# Side-chain recognition between a minibinder and an archaeal PadR regulator

The target was a PadR family transcriptional regulator from Archaea: MTTPIERLKNKITKEVLWLYILRLLQERPMYAYELKERIKEAFEFEPATVSSYVVLYKLEKEGYVTAEWQESETGKPARKYYKLTPKGEELLKEGIEFLEKTLKKLKKT

The starting design was a minibinder of 83 residues: SDEEILQMHIKKFFFLFDDPEKEDATDEFLKSLDAYPNSIIKEFMRRSIKILKKYGTPRAKSMIELFRMFIDFLDHEDRERAQ

A model of the two together, with the target as the first chain:
């Protein structure tokens, strides 16, 4: 059984994973495994593995990020290297502005 | 059983995948796989790739790429745990 606060935390982290991915890619391009580790470090939640790959796939398909295959180092699989696009930058700004406005309204009503 | 789980999930995936209007539901279905052991997830993806190869569409090819990438990641993860 989950509490209302636990559901809130999941809905604003795991269920909007794209927001955190775009925020990190604003800093620099990254690999998918790197994004998972950085989210855990910076935002203190652990993205699920299949979910992380699905979100990146959709972000690329919709043009919010670009991805390039990089040649693997010996003994490592080939990896996709993700970069934020101008469209992705705009989405990130929009998402942050929405959360900021919502928080201000909750605190003043 | 594992086989019943696999057959049910493959049927559900393709029911969703075959309808382009259900793309969000397809994505949520895939995310729900996080609840299963790696062996079940990999086998689901391997079997689904065989079916997807028959489609010949760019959407199916993109899904095959996603599934292959994830199988490779899970295989690497399993090898590390065995050492």
């Amino acid at each position: 059984m989950t509490t209302p606060i636990e559901r809130l935390k999941n809905k604003i982290t795991k269920e909007v994973l794209w927001l955190y991915i775009l925020r990190l890619l604003q800093e620099r391009p990254m690999y998918a495994y790197e994004l998972k580790e950085r989210i855990k470090e910076a935002f203190e939640f652990e993205p699920a593995t299949v979910s992380s790959y699905v979100v990146l796939y959709k972000l690329e398909k919709e043009g919010y990020v670009t991805a390039e295959w990089q040649e693997s180092e010996t003994g490592k699989p080939a990896r996709k290297y993700y970069k934020l696009t101008p469209k992705g930058e705009e989405l990130l700004k929009e998402g942050i502005e929405f959360l900021e406005k919502t928080l201000k309204k909750l605190k003043k009503t | 059983s594992d086989e019943e789980i696999l057959q049910m999930h493959i049927k559900k995936f393709f029911f969703l995948f075959d309808d382009p209007e259900k793309e969000d539901a397809t994505d949520e279905f895939l995310k729900s796989l996080d609840a299963y052991p790696n062996s079940i997830i990999k086998e689901f993806m391997r079997r689904s790739i065989k079916i997807l190869k028959k489609y010949g569409t760019p959407r199916a090819k993109s899904m095959i790429e996603l599934f292959r990438m994830f199988i490779d990641f899970l295989d690497h993860e399993d090898r590390e745990r065995a050492q």

The site centred on a target helix presenting T49, V50, S51, Y53, V54, Y57, K58 and K61. Target A48 in the preceding loop, K36 in another helix, and W69, K80 and Y82 in strands completed it.

On binder helix 2, E23, D24 and D27 formed salt bridges with target K58 or K61, while L30 and K31 lay against target V54. Binder D34 hydrogen-bonded to the backbone of target T49, V50 and S51, and to the S51 side chain. From helix 3, I41 touched target V50. Helix 4 gathered L66, M69, F70 and F73 around target Y53, and its E65 engaged target W69 and K80. All structures and binding outcomes here were predicted from models, not measured.

1. D34I, in helix 2, ranked worse than the starting design. The aspartate had accepted hydrogen bonds at the beginning of the target helix, which an isoleucine side chain cannot do. That loss was a plausible cause, but the candidate could not be placed reliably on the target, so its contacts remained unknown.

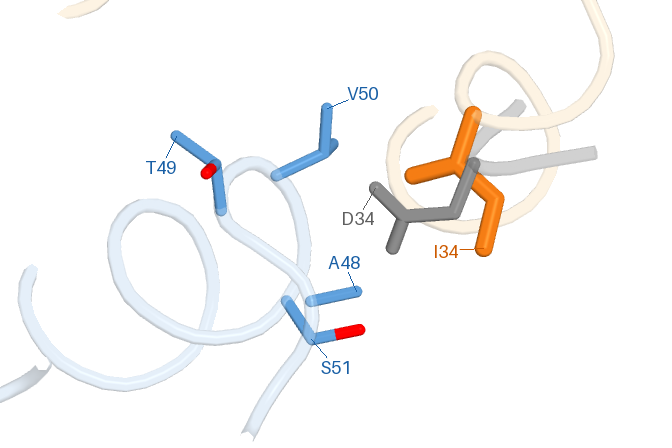
D34I beside target A48, T49, V50 and S51, with the old side chain in gray, the new one in orange and target residues in blue. Dashes in these pictures mark polar contacts in a single prediction; the text follows the consensus of the predictions, so the two can differ.

2. With F73A, in helix 4, computed binding went up sharply. The phenylalanine had touched target T49 and Y53, whereas alanine reached only Y53. Binder L74 now rested on target T49, and binder E77 hydrogen-bonded to it. Binder F70 shifted from target T49 to V54, and binder D27 lost its salt bridge. The bulky ring had probably kept its neighbours from settling against the target. The swap was carried forward.

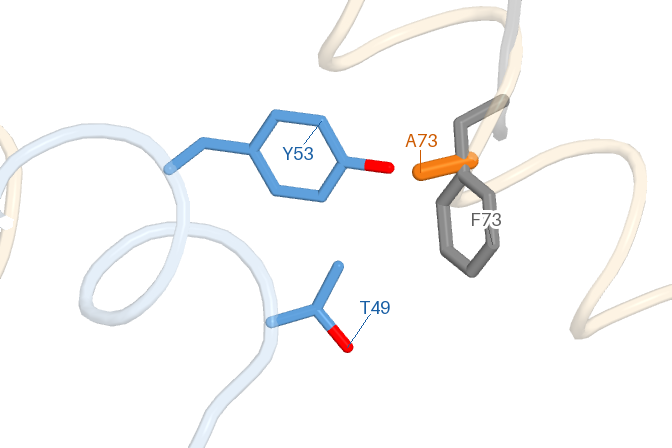
F73A with target T49 and Y53.

3. K31A, in helix 2, ranked worse than the best design so far. Lysine had lain across target S51 and V54, but alanine reached only S51. Binder L30 also lost touch with target V54, and binder D34 lost its bond to the target T49 backbone. New contacts from binder D27 to target K58 and K61 apparently did not compensate.

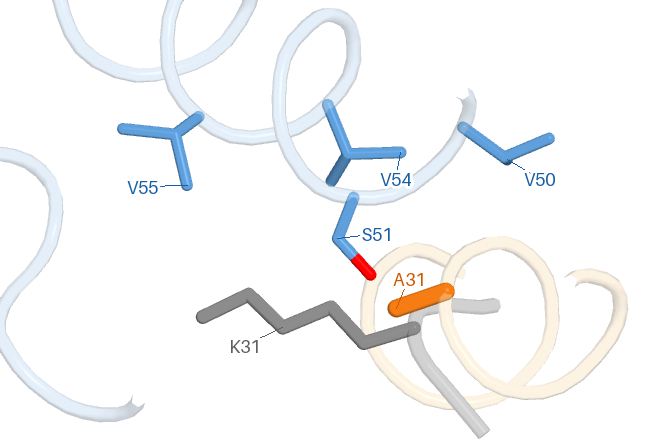
K31A with target V50, S51, V54 and V55.

4. Computed binding went up with D27L, in helix 2. The aspartate, by now without its salt bridge, had touched only target V54. Leucine kept that contact and extended to target Y57 and K58. A valine, an aromatic ring and the hydrocarbon stem of a lysine offer a largely nonpolar surface, which likely suited leucine better. The swap was kept alongside F73A.

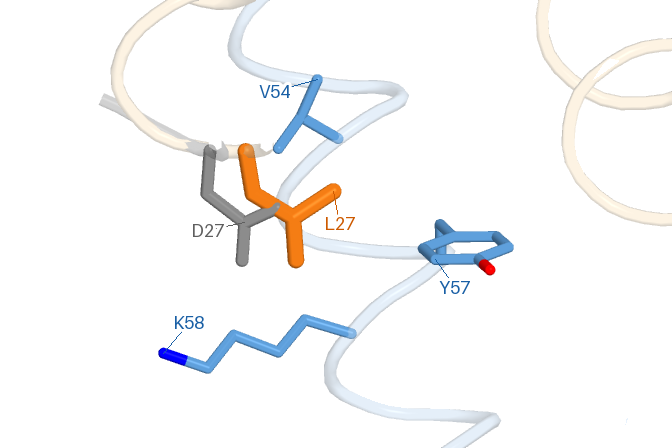
D27L with target V54, Y57 and K58.

5. The D34T candidate ranked worse. Threonine still touched target A48 but gave up the aspartate's contact with V50 and its hydrogen bonds to V50 and S51. A salt bridge between binder E77 and target K36 also disappeared. A short, neutral side chain seemed a poor substitute for a carboxylate facing backbone NH groups.

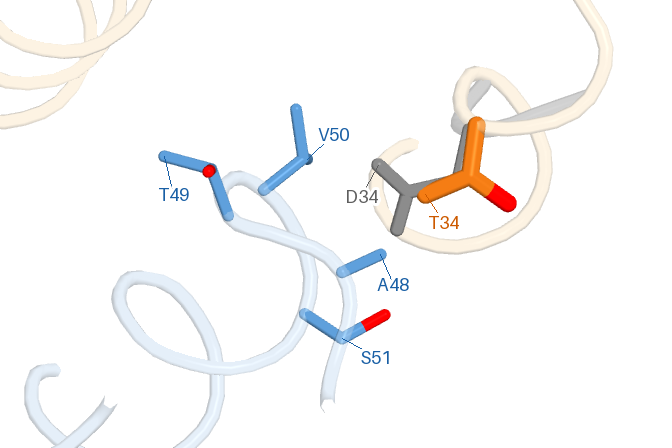
D34T with target A48, T49, V50 and S51.

6. D34K sent computed binding down. Like threonine, lysine retained only the contact with target A48, and binder E77 again lost its salt bridge. The amino end of a helix carries a partial positive charge, so a cationic side chain was probably ill matched to this part of the target.

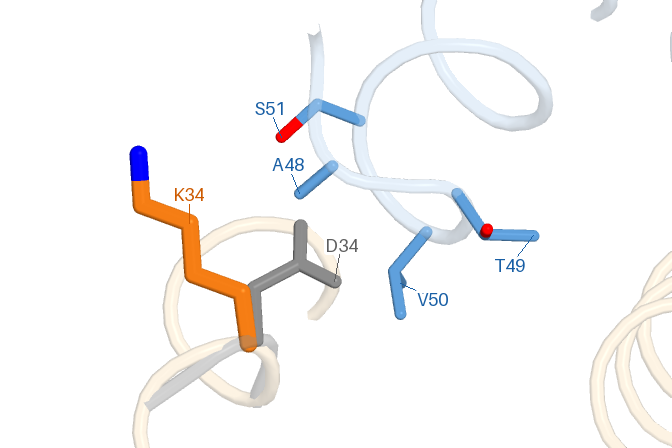
D34K with target A48, T49, V50 and S51.

7. D34M ranked far worse. Methionine preserved the packing against target A48 and V50 but made none of the hydrogen bonds. Binder I41 and L74 also parted from target V50 and T49, respectively, while binder E23 and M63 gained contact with target Y57. Nonpolar contact alone apparently could not replace the aspartate's polar anchoring.

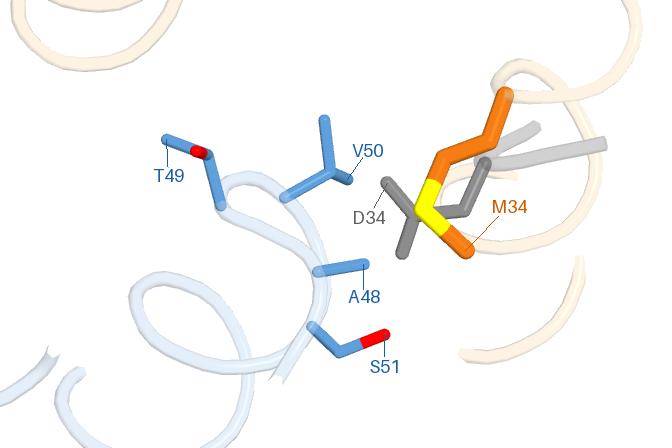
D34M with target A48, T49, V50 and S51.

8. L66E, in helix 4, left computed binding about level. Leucine had touched target Y53 and Y57. Glutamate kept Y57 and formed a salt bridge with target K80, but sat near the like charge of target E60. Meanwhile, binder E65 lost its own bridge to K80 and its hydrogen bond to target W69. Gains and losses seemed to cancel, and leucine stayed.

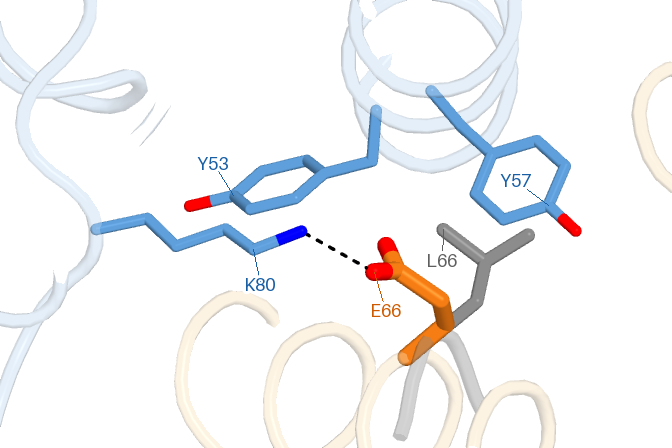
L66E with target Y53, Y57 and K80.

9. Computed binding went down with K31L. Leucine held the lysine's contacts with target S51 and V54 and added V50. However, binder D34 lost its packing against target V50 and its bonds to the backbone of V50 and S51. The branched side chain may have gained its contact at the expense of a more valuable neighbour.

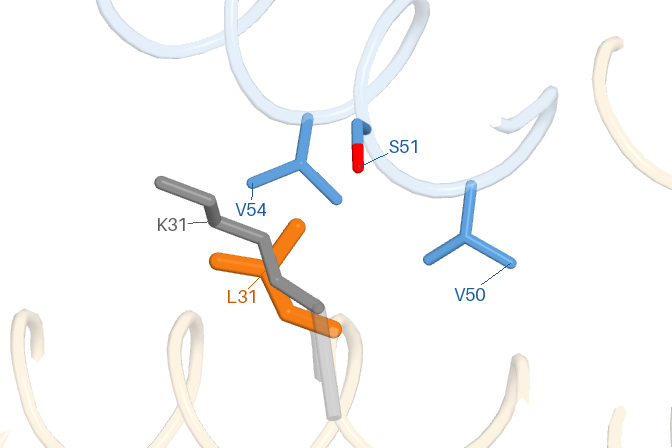
K31L with target V50, S51 and V54.

10. L30Q, in helix 2, ranked far worse. Both side chains only grazed target V50 and V54, so their direct contacts did not explain the size of the drop. Binder L27 lost contact with target V54, while binder E28 gained a salt bridge to target K58. Leucine may have helped seat helix 2 in a way that polar glutamine could not.

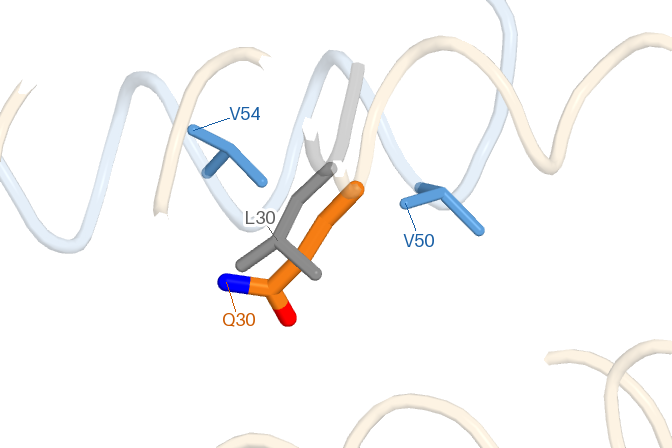
L30Q with target V50 and V54.

11. L6A, in helix 1, made little difference to the ranking. Neither leucine nor alanine had a persistent contact with the target, consistent with a position outside the interface. The swap was not carried forward.

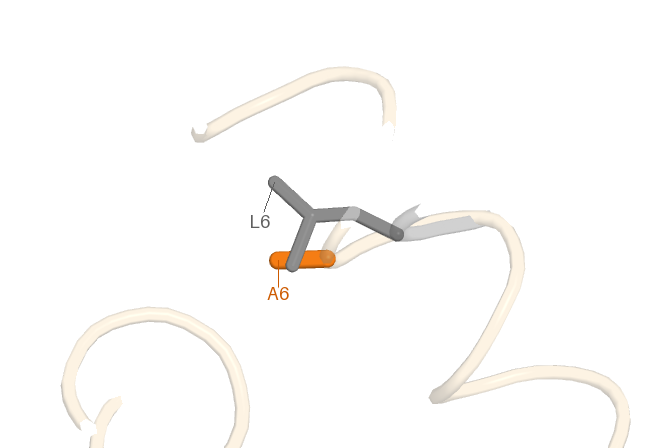
L6A, with no target residue near enough to be drawn.

12. With L27R, computed binding went down. Arginine still lay against target V54 and K58, but it lost Y57 and brought a positive charge close to that of K58. Binder E65 also lost its salt bridge to target K80. Repulsion and reduced nonpolar packing were both likely contributors.

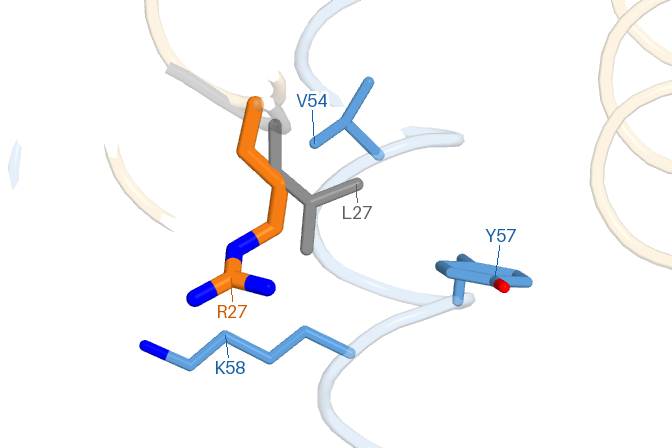
L27R with target V54, Y57 and K58.

13. E77S, in helix 4, ranked worse than the best design so far. Glutamate had formed a salt bridge with target K36 while touching and hydrogen-bonding to target T49. Serine made no lasting contact, presumably because it lacked both the reach and the charge.

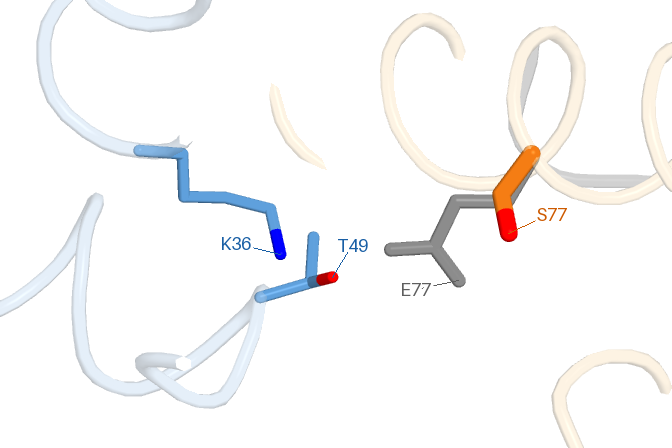
E77S with target K36 and T49.

14. K31V lowered computed binding. Valine touched target S51 and V54 just as lysine had, so the contacts offered no explanation. One possibility was that valine, branched close to the backbone, suited helix 2 less well than the long, flexible lysine.

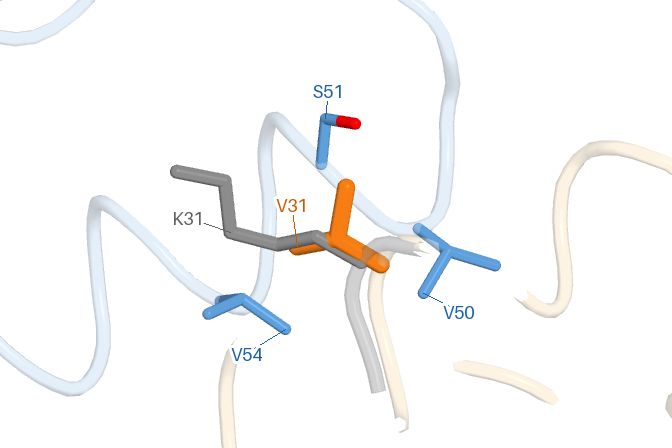
K31V with target V50, S51 and V54.

15. F70D, in helix 4, ranked better. Phenylalanine had touched target V50, Y53 and V54. Aspartate kept V50 and Y53, and binder M45, in helix 3, newly reached target V50. No salt bridge or hydrogen bond to the target appeared, so the benefit may have come from removing bulk more than from adding charge. The swap joined F73A and D27L in the best design so far.

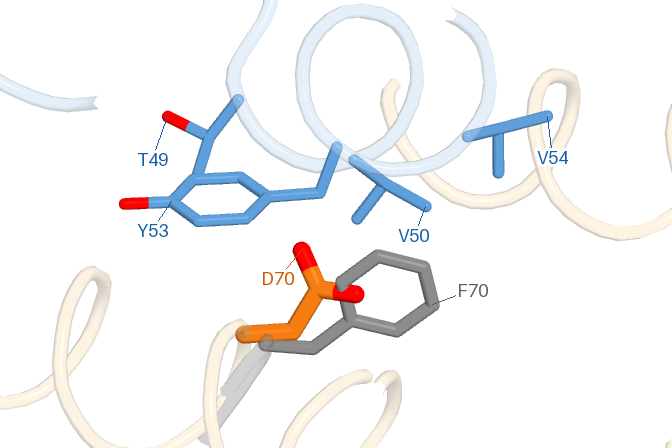
F70D with target T49, V50, Y53 and V54.

16. Computed binding went down steeply with D70Y. Tyrosine touched target V50 and Y53, as aspartate had, and binder E23 gained a hydrogen bond to target Y57. These contacts did not account for the loss, although the result fitted the idea that an aromatic ring crowded this position.

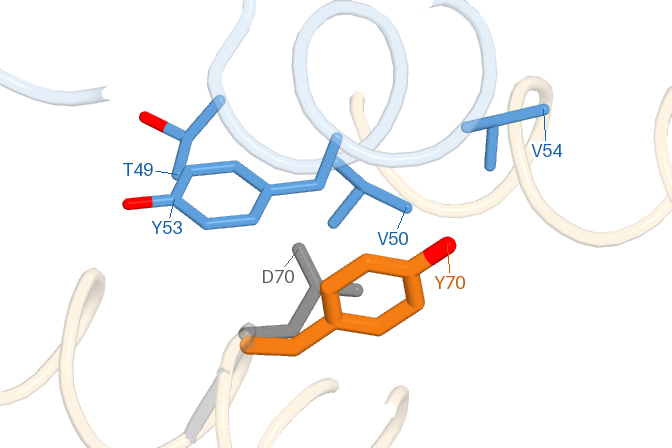
D70Y with target T49, V50, Y53 and V54.

17. The D34N candidate ranked worse. Asparagine kept the contact with target A48 and the hydrogen bonds to the V50 backbone and S51 side chain, but lost the V50 packing and the S51 backbone bond. Elsewhere, binder D24 came near the like charge of target E62, and binder M63 touched target Y57. Since asparagine closely matches aspartate in shape, the charged carboxylate itself seemed to matter.

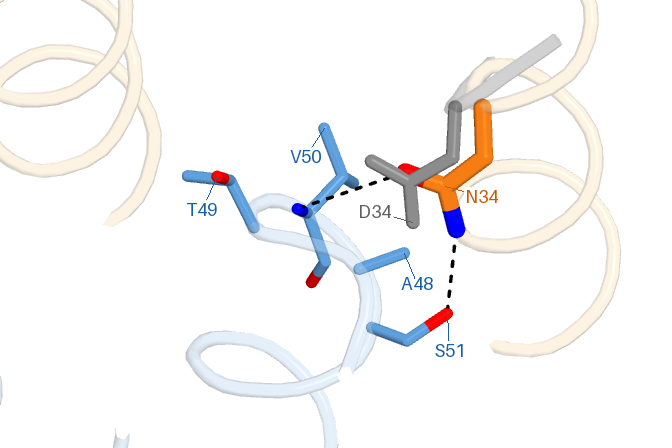
D34N with target A48, T49, V50 and S51.

18. L74A, in helix 4, ranked far worse. Leucine had rested on target T49, whereas alanine found no stable partner. Binder D24 lost its salt bridge to target K58, binder L30 its contact with target V54, and binder E65 its hydrogen bond to target W69. Binder E23 gained a bond to target Y57. Such scattered changes suggested that the leucine had helped set the position of the whole binder.

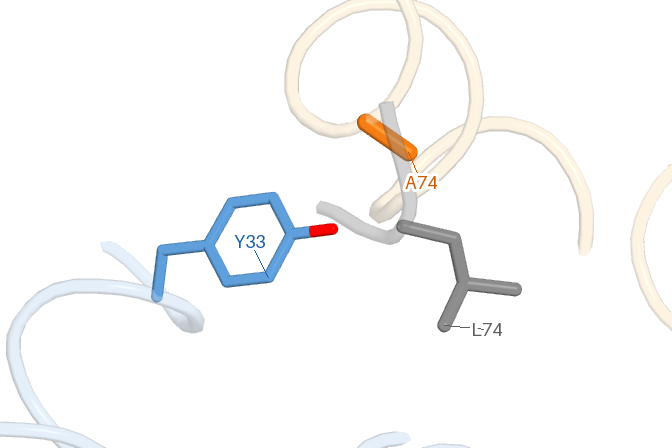
L74A with target Y33, the old binder superimposed on the new pose.

The best design overall came from candidate 15, carried D27L+F70D+F73A, and ranked far better than the start, with a confidently predicted interface: SDEEILQMHIKKFFFLFDDPEKEDATLEFLKSLDAYPNSIIKEFMRRSIKILKKYGTPRAKSMIELFRMDIDALDHEDRERAQ

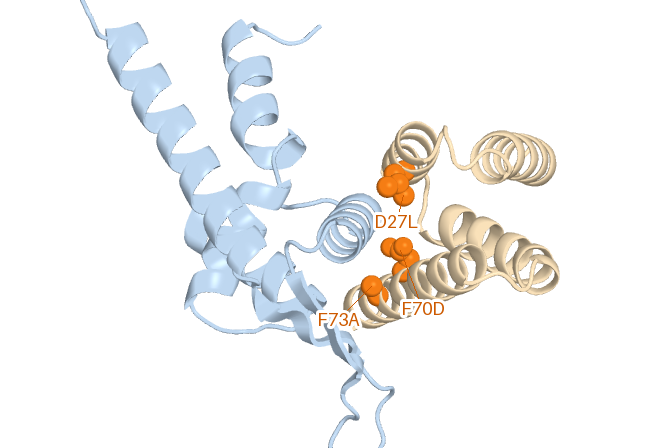
The final complex, with the target in pale blue, the binder in pale orange and the side chains of D27L+F70D+F73A as orange spheres.

On binder helix 2, the predictions favored aspartate at position 34, hydrogen-bonded to target V50 and S51 at the beginning of their helix. Every replacement tried there, whether nonpolar, neutral polar or positive, ranked worse. They also favored leucine at binder position 27 against target V54, Y57 and K58, with leucine at 30 and lysine at 31 beside it.

On helix 4, they favored small side chains facing target Y53, namely aspartate at 70 and alanine at 73. Leucine at 74 was preferred against target T49, and glutamate at 77 for reaching target K36 and T49. Binder position 66 tolerated glutamate, and position 6, away from the site, tolerated alanine. The features to avoid, by these predictions, were aromatic rings at binder positions 70 and 73, charge at 27, polar glutamine at 30, short or branched nonpolar side chains at 31, and truncation at 74 or 77.